Client: The site on this target, a DUF1934 domain-containing protein from Butyrivibrio, mixes aromatic rings and methionines with acidic and polar side chains. How can a nanobody cover the greasy parts while satisfying the polar ones?

The target is: MEKKANITVIGIHDRGESSPDTIESKGTCTWDVTDDGTNVIKGDEAKDESGEMVTTSFRITPTRIKMVRKGSFASVMVFEKGVDHVSTYNTPYGAMDMKVKTDILEVTEEKDHLCAHVKYVLEMDGQVTSNSDIKIDIESI

The starting nanobody is: QVQLQESGGGLVQAGGSLRLSCAASGSIILVDYVTWYRQAPGKQREWVATMFELGGRKYASSVEGRFTLSRDNAKNTVYLQMNSLKPEDTAVYYCNLKKSGRDYWGQGTQVTVSS

The predicted pose of the binder on its target:
Amino acid sequence: MEKKANITVIGIHDRGESSPDTIESKGTCTWDVTDDGTNVIKGDEAKDESGEMVTTSFRITPTRIKMVRKGSFASVMVFEKGVDHVSTYNTPYGAMDMKVKTDILEVTEEKDHLCAHVKYVLEMDGQVTSNSDIKIDIESI
Amino acid sequence: QVQLQESGGGLVQAGGSLRLSCAASGSIILVDYVTWYRQAPGKQREWVATMFELGGRKYASSVEGRFTLSRDNAKNTVYLQMNSLKPEDTAVYYCNLKKSGRDYWGQGTQVTVSS
């Protein structure tokens, strides 16, 4: 059964040009568990200043996380330890190949609490752009 | 509202270098992209280079290999390092920043490359 939850995402991103950036987002989401045990997390929809819908959603299992961000630029990241995932990042200035190399993926599943920890390297068109450490915390209301 | 201030333009001889700065009045960590355009007198505005939120960079073919984008998030600034400058690089250079679906523009900085 779908339930409401609080979601916190904390990312530490080392982009090689300055000290690492820390990005924290907090909000609400819906949390559902599919018949095969996949956690489906849908952030509440919002509009940016131009009226475009912006959402982030996750599909989380103990071995795999899919993150989908919709808005000005759609992006899909798939995290899976030992498996490099390639996707396309589409922009007004052309598409770029995006590759995610996951070093750590740890998921803790409890009745009312879901935590994930991901460390990964991001490549854009074959060049490393970020070493990232992300923690996702979801707690049912 | 984000305000942008370009700086670093000037007069330089062909083969020389300049570094342009685009300083924002607020954080650039979560912007969608920062783009440099240029416009020479009597010509249409020309795309030069773009840096994206996830760190990807794209360059116009006319500047690739000579121009390099970088950023300093602590200073809310994006840089355009311009090397091996040519007279045809002479233009007013404009910084454009897209954040939360809105475009913001600076007033431009003049670059003049003498032969």

Consultant: Every structure and outcome here is a computed prediction, untested by experiment. Initially, CDR1 lies against target Ile23 and Phe73, CDR2 against a hydrophobic patch around target Tyr89, and CDR3 beside target Glu49. Numbering is sequential along each chain, rather than by an antibody scheme. Each candidate is compared with the parent sequence, the best design so far.

Client: What does Y33L/L54V do, in CDR1 and CDR2?

Consultant: Predicted binding is reduced. Binder Tyr33 touches target Phe73 and Tyr93, whereas leucine reaches only Phe73. Valine at 54 gains target Met98 but gives up Met77 and Leu122. Either smaller side chain could be responsible.

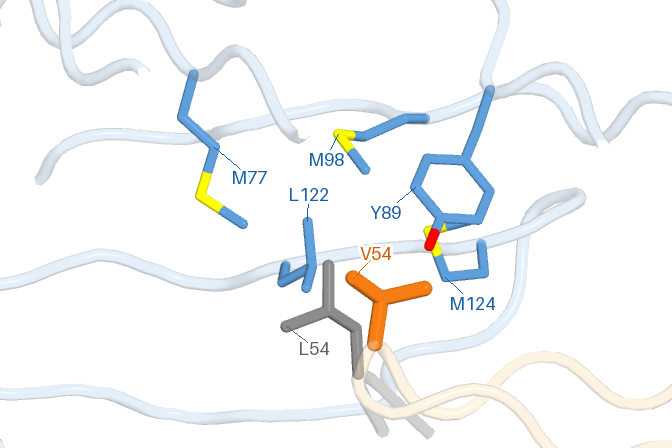
L54V is shown with target Met77, Tyr89, Met98, Leu122 and Met124, the old side chain in gray, the new in orange and the target residues in blue. Here and below, any dashes link polar atoms that lie close in one sampled model; the text counts only contacts that most of the models share.

Client: And L54V/G55T in CDR2, together with Y104H in CDR3?

Consultant: This is a far poorer predicted binder. In the parent sequence, Leu54 sits in the hydrophobic patch, Gly55 grazes target Thr129, and Tyr104 hydrogen-bonds to target Glu49. The candidate cannot be placed reliably, so there are no new contacts to explain the drop.

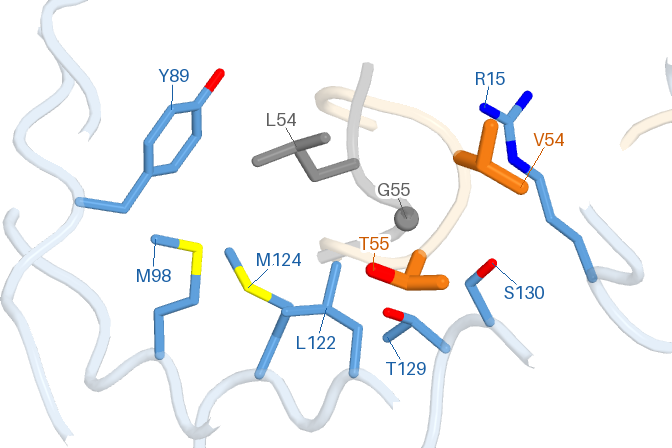
L54V/G55T is overlaid on the parent sequence's pose, near target Arg15, Tyr89, Met124 and Thr129.

Client: What about T35S alone, in CDR1?

Consultant: Predicted binding is improved, and this becomes the parent sequence. Threonine only brushes target Tyr93, while serine hydrogen-bonds to it, perhaps because its hydroxyl turns more freely without the neighboring methyl. Binder Leu54 meanwhile loses touch with target Met124.

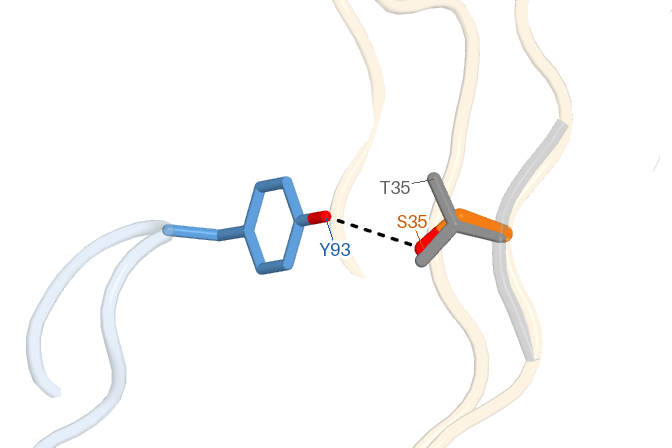
T35S is shown beside target Tyr93.

Client: How does Y33K/L54I/R102Y fare, with a swap in each CDR?

Consultant: The predicted effect is negative. Binder Lys33 hydrogen-bonds to target Tyr93 in place of ring packing, and binder Ser35 loses its own bond there. Isoleucine at 54 trades target Met77 and Leu122 for Met124, while tyrosine at 102 drops arginine's contact with target Glu49. Any of these losses may contribute.

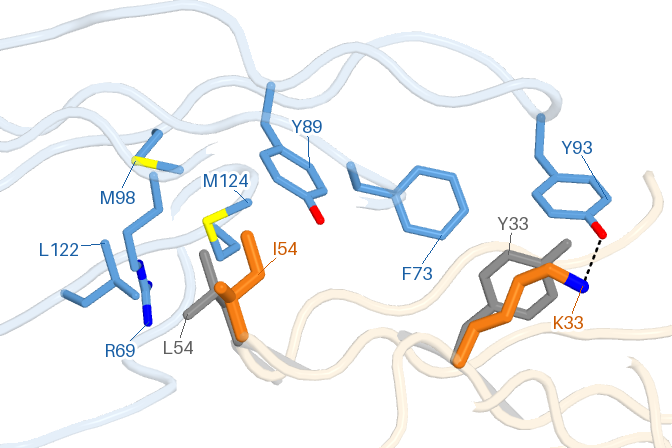
L54I and Y33K appear among target Phe73, Tyr89, Tyr93, Leu122 and Met124.

Client: What of D32N/K99R, in CDR1 and CDR3?

Consultant: The pair is predicted to be damaging. Binder Asp32 rests against target Phe73, which asparagine only skims here. Neither lysine nor arginine at 99 holds a lasting target contact, so the contacts explain little.

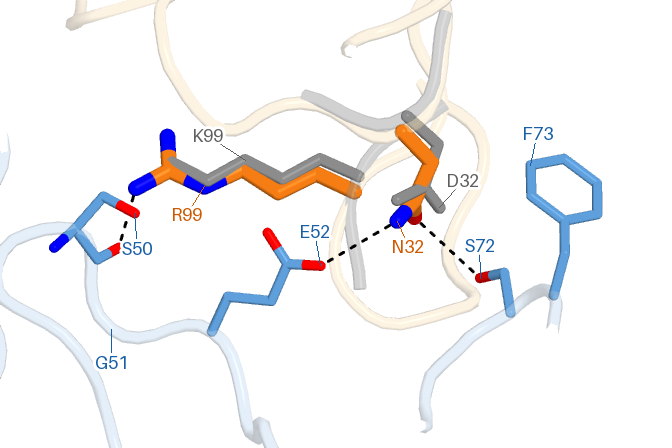
D32N/K99R is drawn with target Ser50, Glu52, Ser72 and Phe73.

Client: And G101N by itself, in CDR3?

Consultant: Predicted binding is essentially unchanged, so the parent sequence stays. Glycine lies at the fringe of target Asp48, Ser50 and Ser72, and asparagine approaches Glu52 and Ser72 just as loosely.

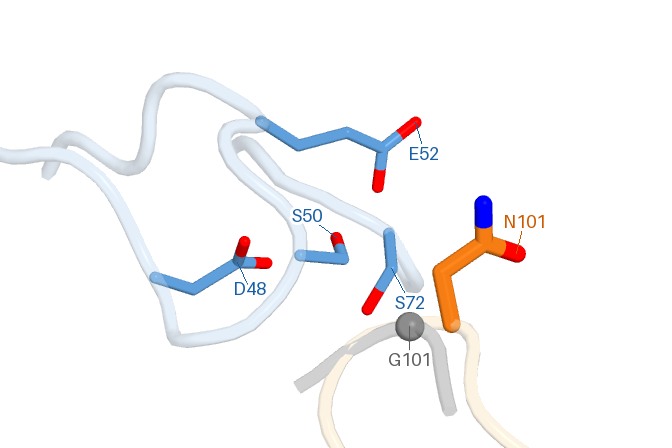
G101N is shown with target Asp48, Ser50, Glu52 and Ser72.

Client: What happens with G55M/R102N, in CDR2 and CDR3?

Consultant: Predicted binding is greatly reduced. Methionine adds packing against target Arg15 and Thr129, while asparagine loses binder Arg102's contact with target Glu49. Glycine may permit a backbone shape that methionine resists, or the positive charge may matter near the acidic loop; this candidate cannot separate the two.

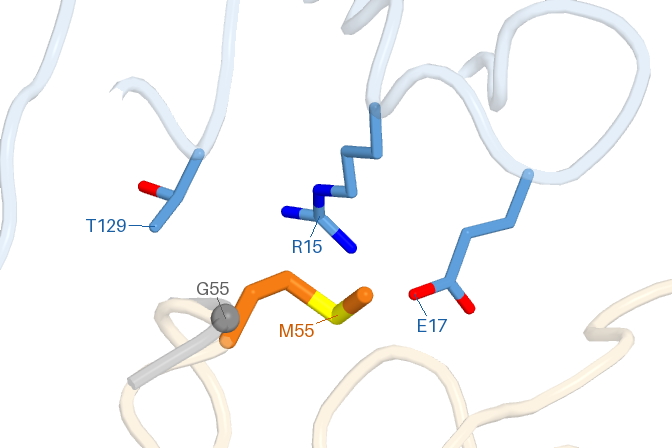
G55M appears beside target Arg15, Glu17 and Thr129.

Client: How about D32N/L54F, in CDR1 and CDR2?

Consultant: It is a better predicted binder, and both swaps carry forward. Phenylalanine keeps leucine's contacts with target Met77, Tyr89 and Leu122 and its backbone hydrogen bond to Thr129, while also reaching Ser75, Met98 and Met124. Binder Glu53 gains a hydrogen bond to target Tyr89, and Asn32 meets target Phe73 as aspartate does. A broad ring nestling among flexible methionines is the likelier cause, though neither swap is tried alone.

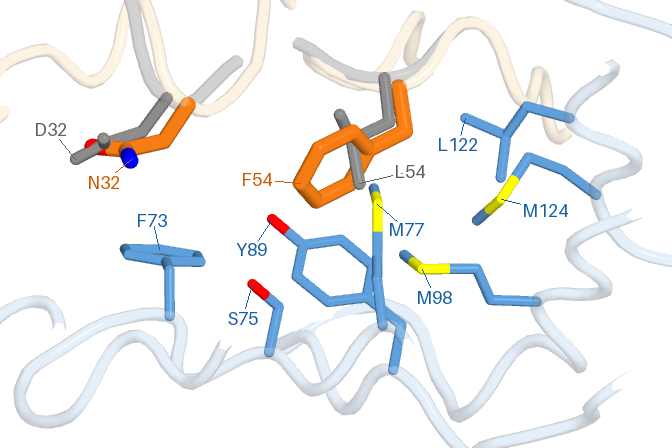
L54F and D32N are shown with target Phe73, Ser75, Met77, Tyr89, Met98, Leu122 and Met124.

Client: What does K99R/G101N do in CDR3?

Consultant: Its predicted effect is negative. Both positions go from glancing to firm contact: arginine forms a salt bridge with target Glu49, and asparagine hydrogen-bonds to target Glu52 and Ser72. However, binder Ser100 loses its backbone hydrogen bond with Glu49, and binder Tyr37 its packing against target Tyr93. Those losses may outweigh the new bonds.

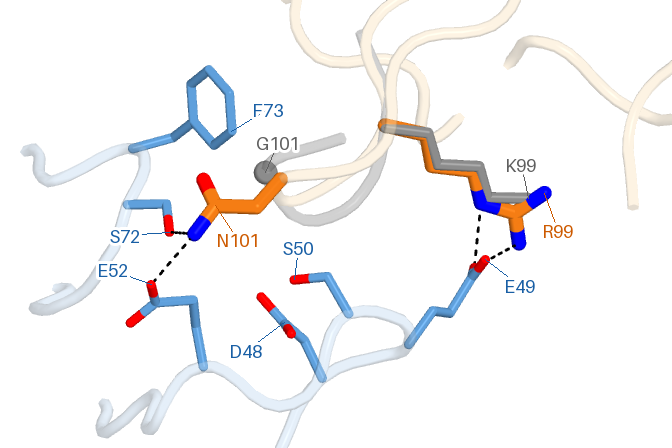
G101N and K99R appear with target Asp48, Glu49, Glu52 and Ser72.

Client: And S35T/T50F, in CDR1 and CDR2?

Consultant: This is predicted to be tolerated, with no clear gain, so the parent sequence stands. Threonine at 50 touches target Tyr93, whereas phenylalanine also covers Thr91, Pro92 and Met96. Position 35 exchanges its hydrogen bond to Tyr93 for packing. Binder Tyr33, Tyr37 and Phe52 stop packing against that ring, with Phe52 gaining target Tyr89 and Met124, so the changes seem to cancel.

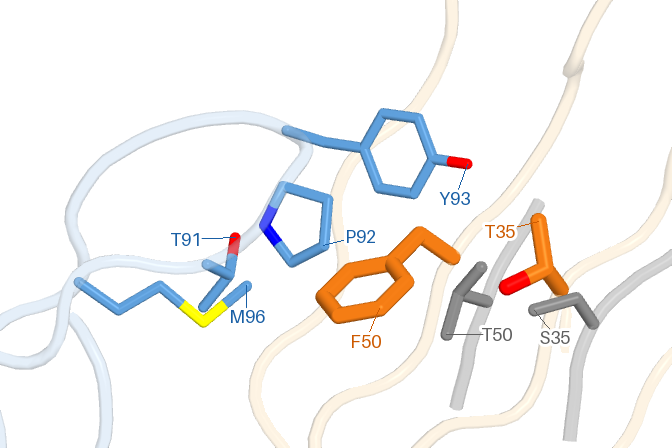
T50F and S35T are drawn with target Thr91, Pro92, Tyr93 and Met96.

Client: What if that pair comes with a CDR3 swap, as S35T/T50F/G101N?

Consultant: The combination is predicted to be advantageous and becomes the parent sequence. Packing around target Tyr93 rearranges as before, but binder Asn101 now hydrogen-bonds to target Glu52 and Ser72, and binder Lys99 gains a salt bridge to target Glu49. Only G101N distinguishes this from the previous candidate, so it earns credit here. Its earlier neutral result suggests that it depends on the surrounding sequence.

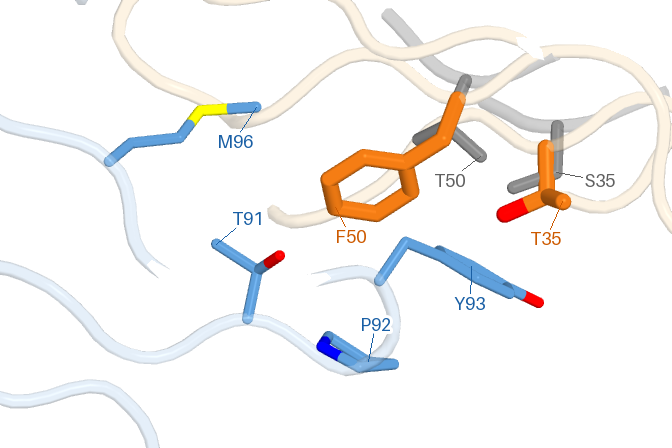
T50F and S35T from this candidate appear against target Thr91, Pro92, Tyr93 and Met96.

Client: How does Y33L/F54H/K58M fare, across CDR1 and CDR2?

Consultant: It is a much poorer predicted binder, and its pose shifts. The more polar histidine loses target Ser75, Met77, Met98 and Met124. Methionine at 58 preserves lysine's packing but cannot form its salt bridge to target Asp125, and leucine at 33 keeps target Phe73 but loses Pro92. The blame cannot be divided among them.

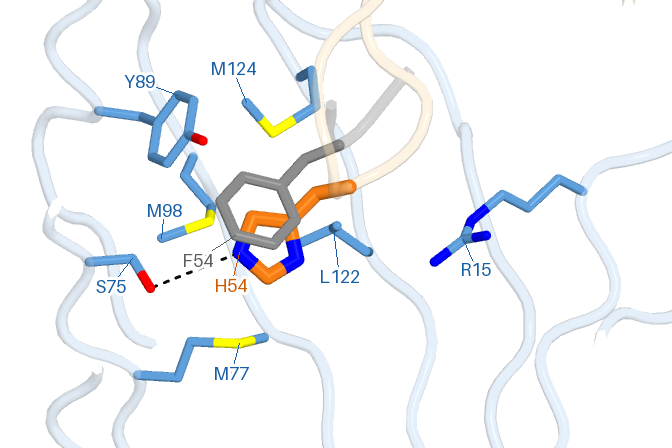
F54H is shown amid target Ser75, Met77, Tyr89, Met98, Leu122 and Met124.

Client: What about N32M, in CDR1?

Consultant: The predicted effect is strongly negative. Methionine touches target Phe73 just as asparagine does, yet binder Lys58 loses its salt bridge to target Asp125, and binder Asn101 its hydrogen bond to target Ser72. The longer side chain may disturb how the nanobody sits, since the local contact does not explain the drop.

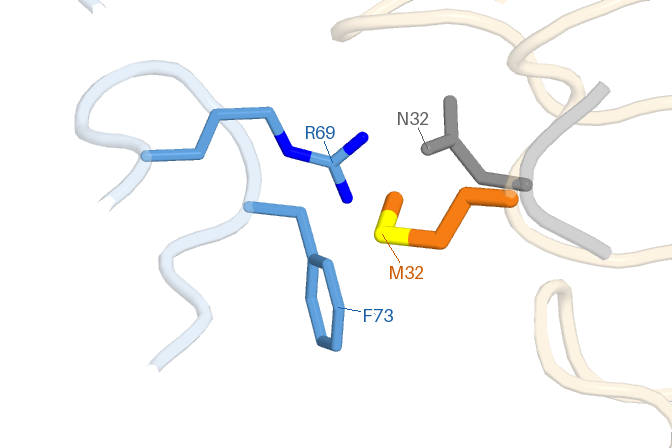
N32M appears next to target Arg69 and Phe73.

Client: And F52L/F54W/G55P, all in CDR2?

Consultant: Predicted binding is sharply reduced, and no trustworthy pose emerges. In the parent sequence, both phenylalanines lean on target Tyr89 and Met124, with Gly55 at the patch's edge. Removing one ring, enlarging the other and stiffening the backbone could each spoil the fit.

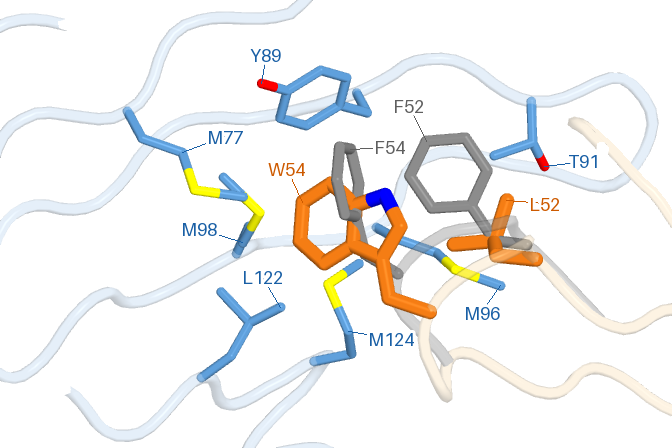
F54W and F52L are drawn with target Met77, Tyr89, Met96 and Met124.

Client: What does L30I/N101H do, in CDR1 and CDR3?

Consultant: It is predicted to be damaging. Isoleucine loses leucine's contact with target Ile23. Histidine lies against target Ser72 without asparagine's hydrogen bonds, and binder Lys99 loses its salt bridge to target Glu49. Either swap may be responsible.

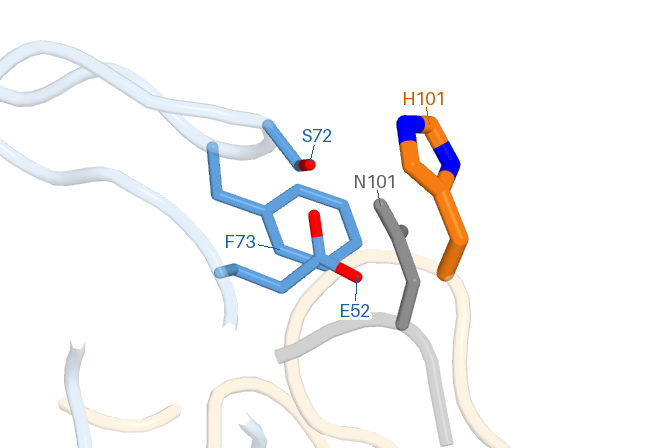
N101H is shown with target Glu52, Ser72 and Phe73.

Client: Which design comes out best overall?

Consultant: The one from the S35T/T50F/G101N step, a far better predicted binder than the start, with a confidently modelled interface. Position 35 is back to threonine, leaving D32N/T50F/L54F/G101N as the net change.

Its sequence is: QVQLQESGGGLVQAGGSLRLSCAASGSIILVNYVTWYRQAPGKQREWVAFMFEFGGRKYASSVEGRFTLSRDNAKNTVYLQMNSLKPEDTAVYYCNLKKSNRDYWGQGTQVTVSS

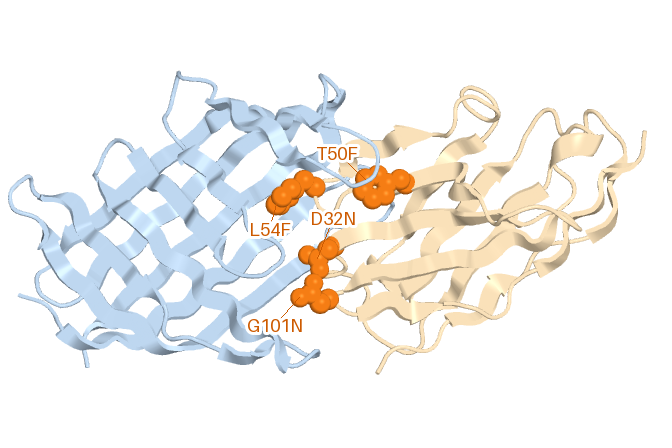
The whole final complex shows the target in pale blue and the binder in pale orange, with side chains that differ from the start as orange spheres.

Client: So what does this target want from a binder?

Consultant: The predictions favor an aromatic CDR2: Phe54 among target Met77, Tyr89, Met98, Leu122 and Met124, with Phe50 and Phe52 covering target Thr91 and Met96. Binder Thr35, Tyr37 and Trp47 surround target Tyr93, while Leu30 meets target Ile23, and Asn32 and Tyr33 meet target Phe73. Around that core they favor matched polar groups: Glu53, Lys58 and Lys99 opposite target Arg69, Asp125 and Glu49 respectively, and Asn101 bonding to target Glu52 and Ser72.

They disfavor methionine at binder position 32 most clearly. Candidates also fare worse when they replace Tyr33, Gly55 or Arg102, put arginine at 99, or put valine, isoleucine, histidine or tryptophan at 54, although those swaps always come with others. Overall, the predictions favor filling the hydrophobic patch while preserving the polar bonds around it.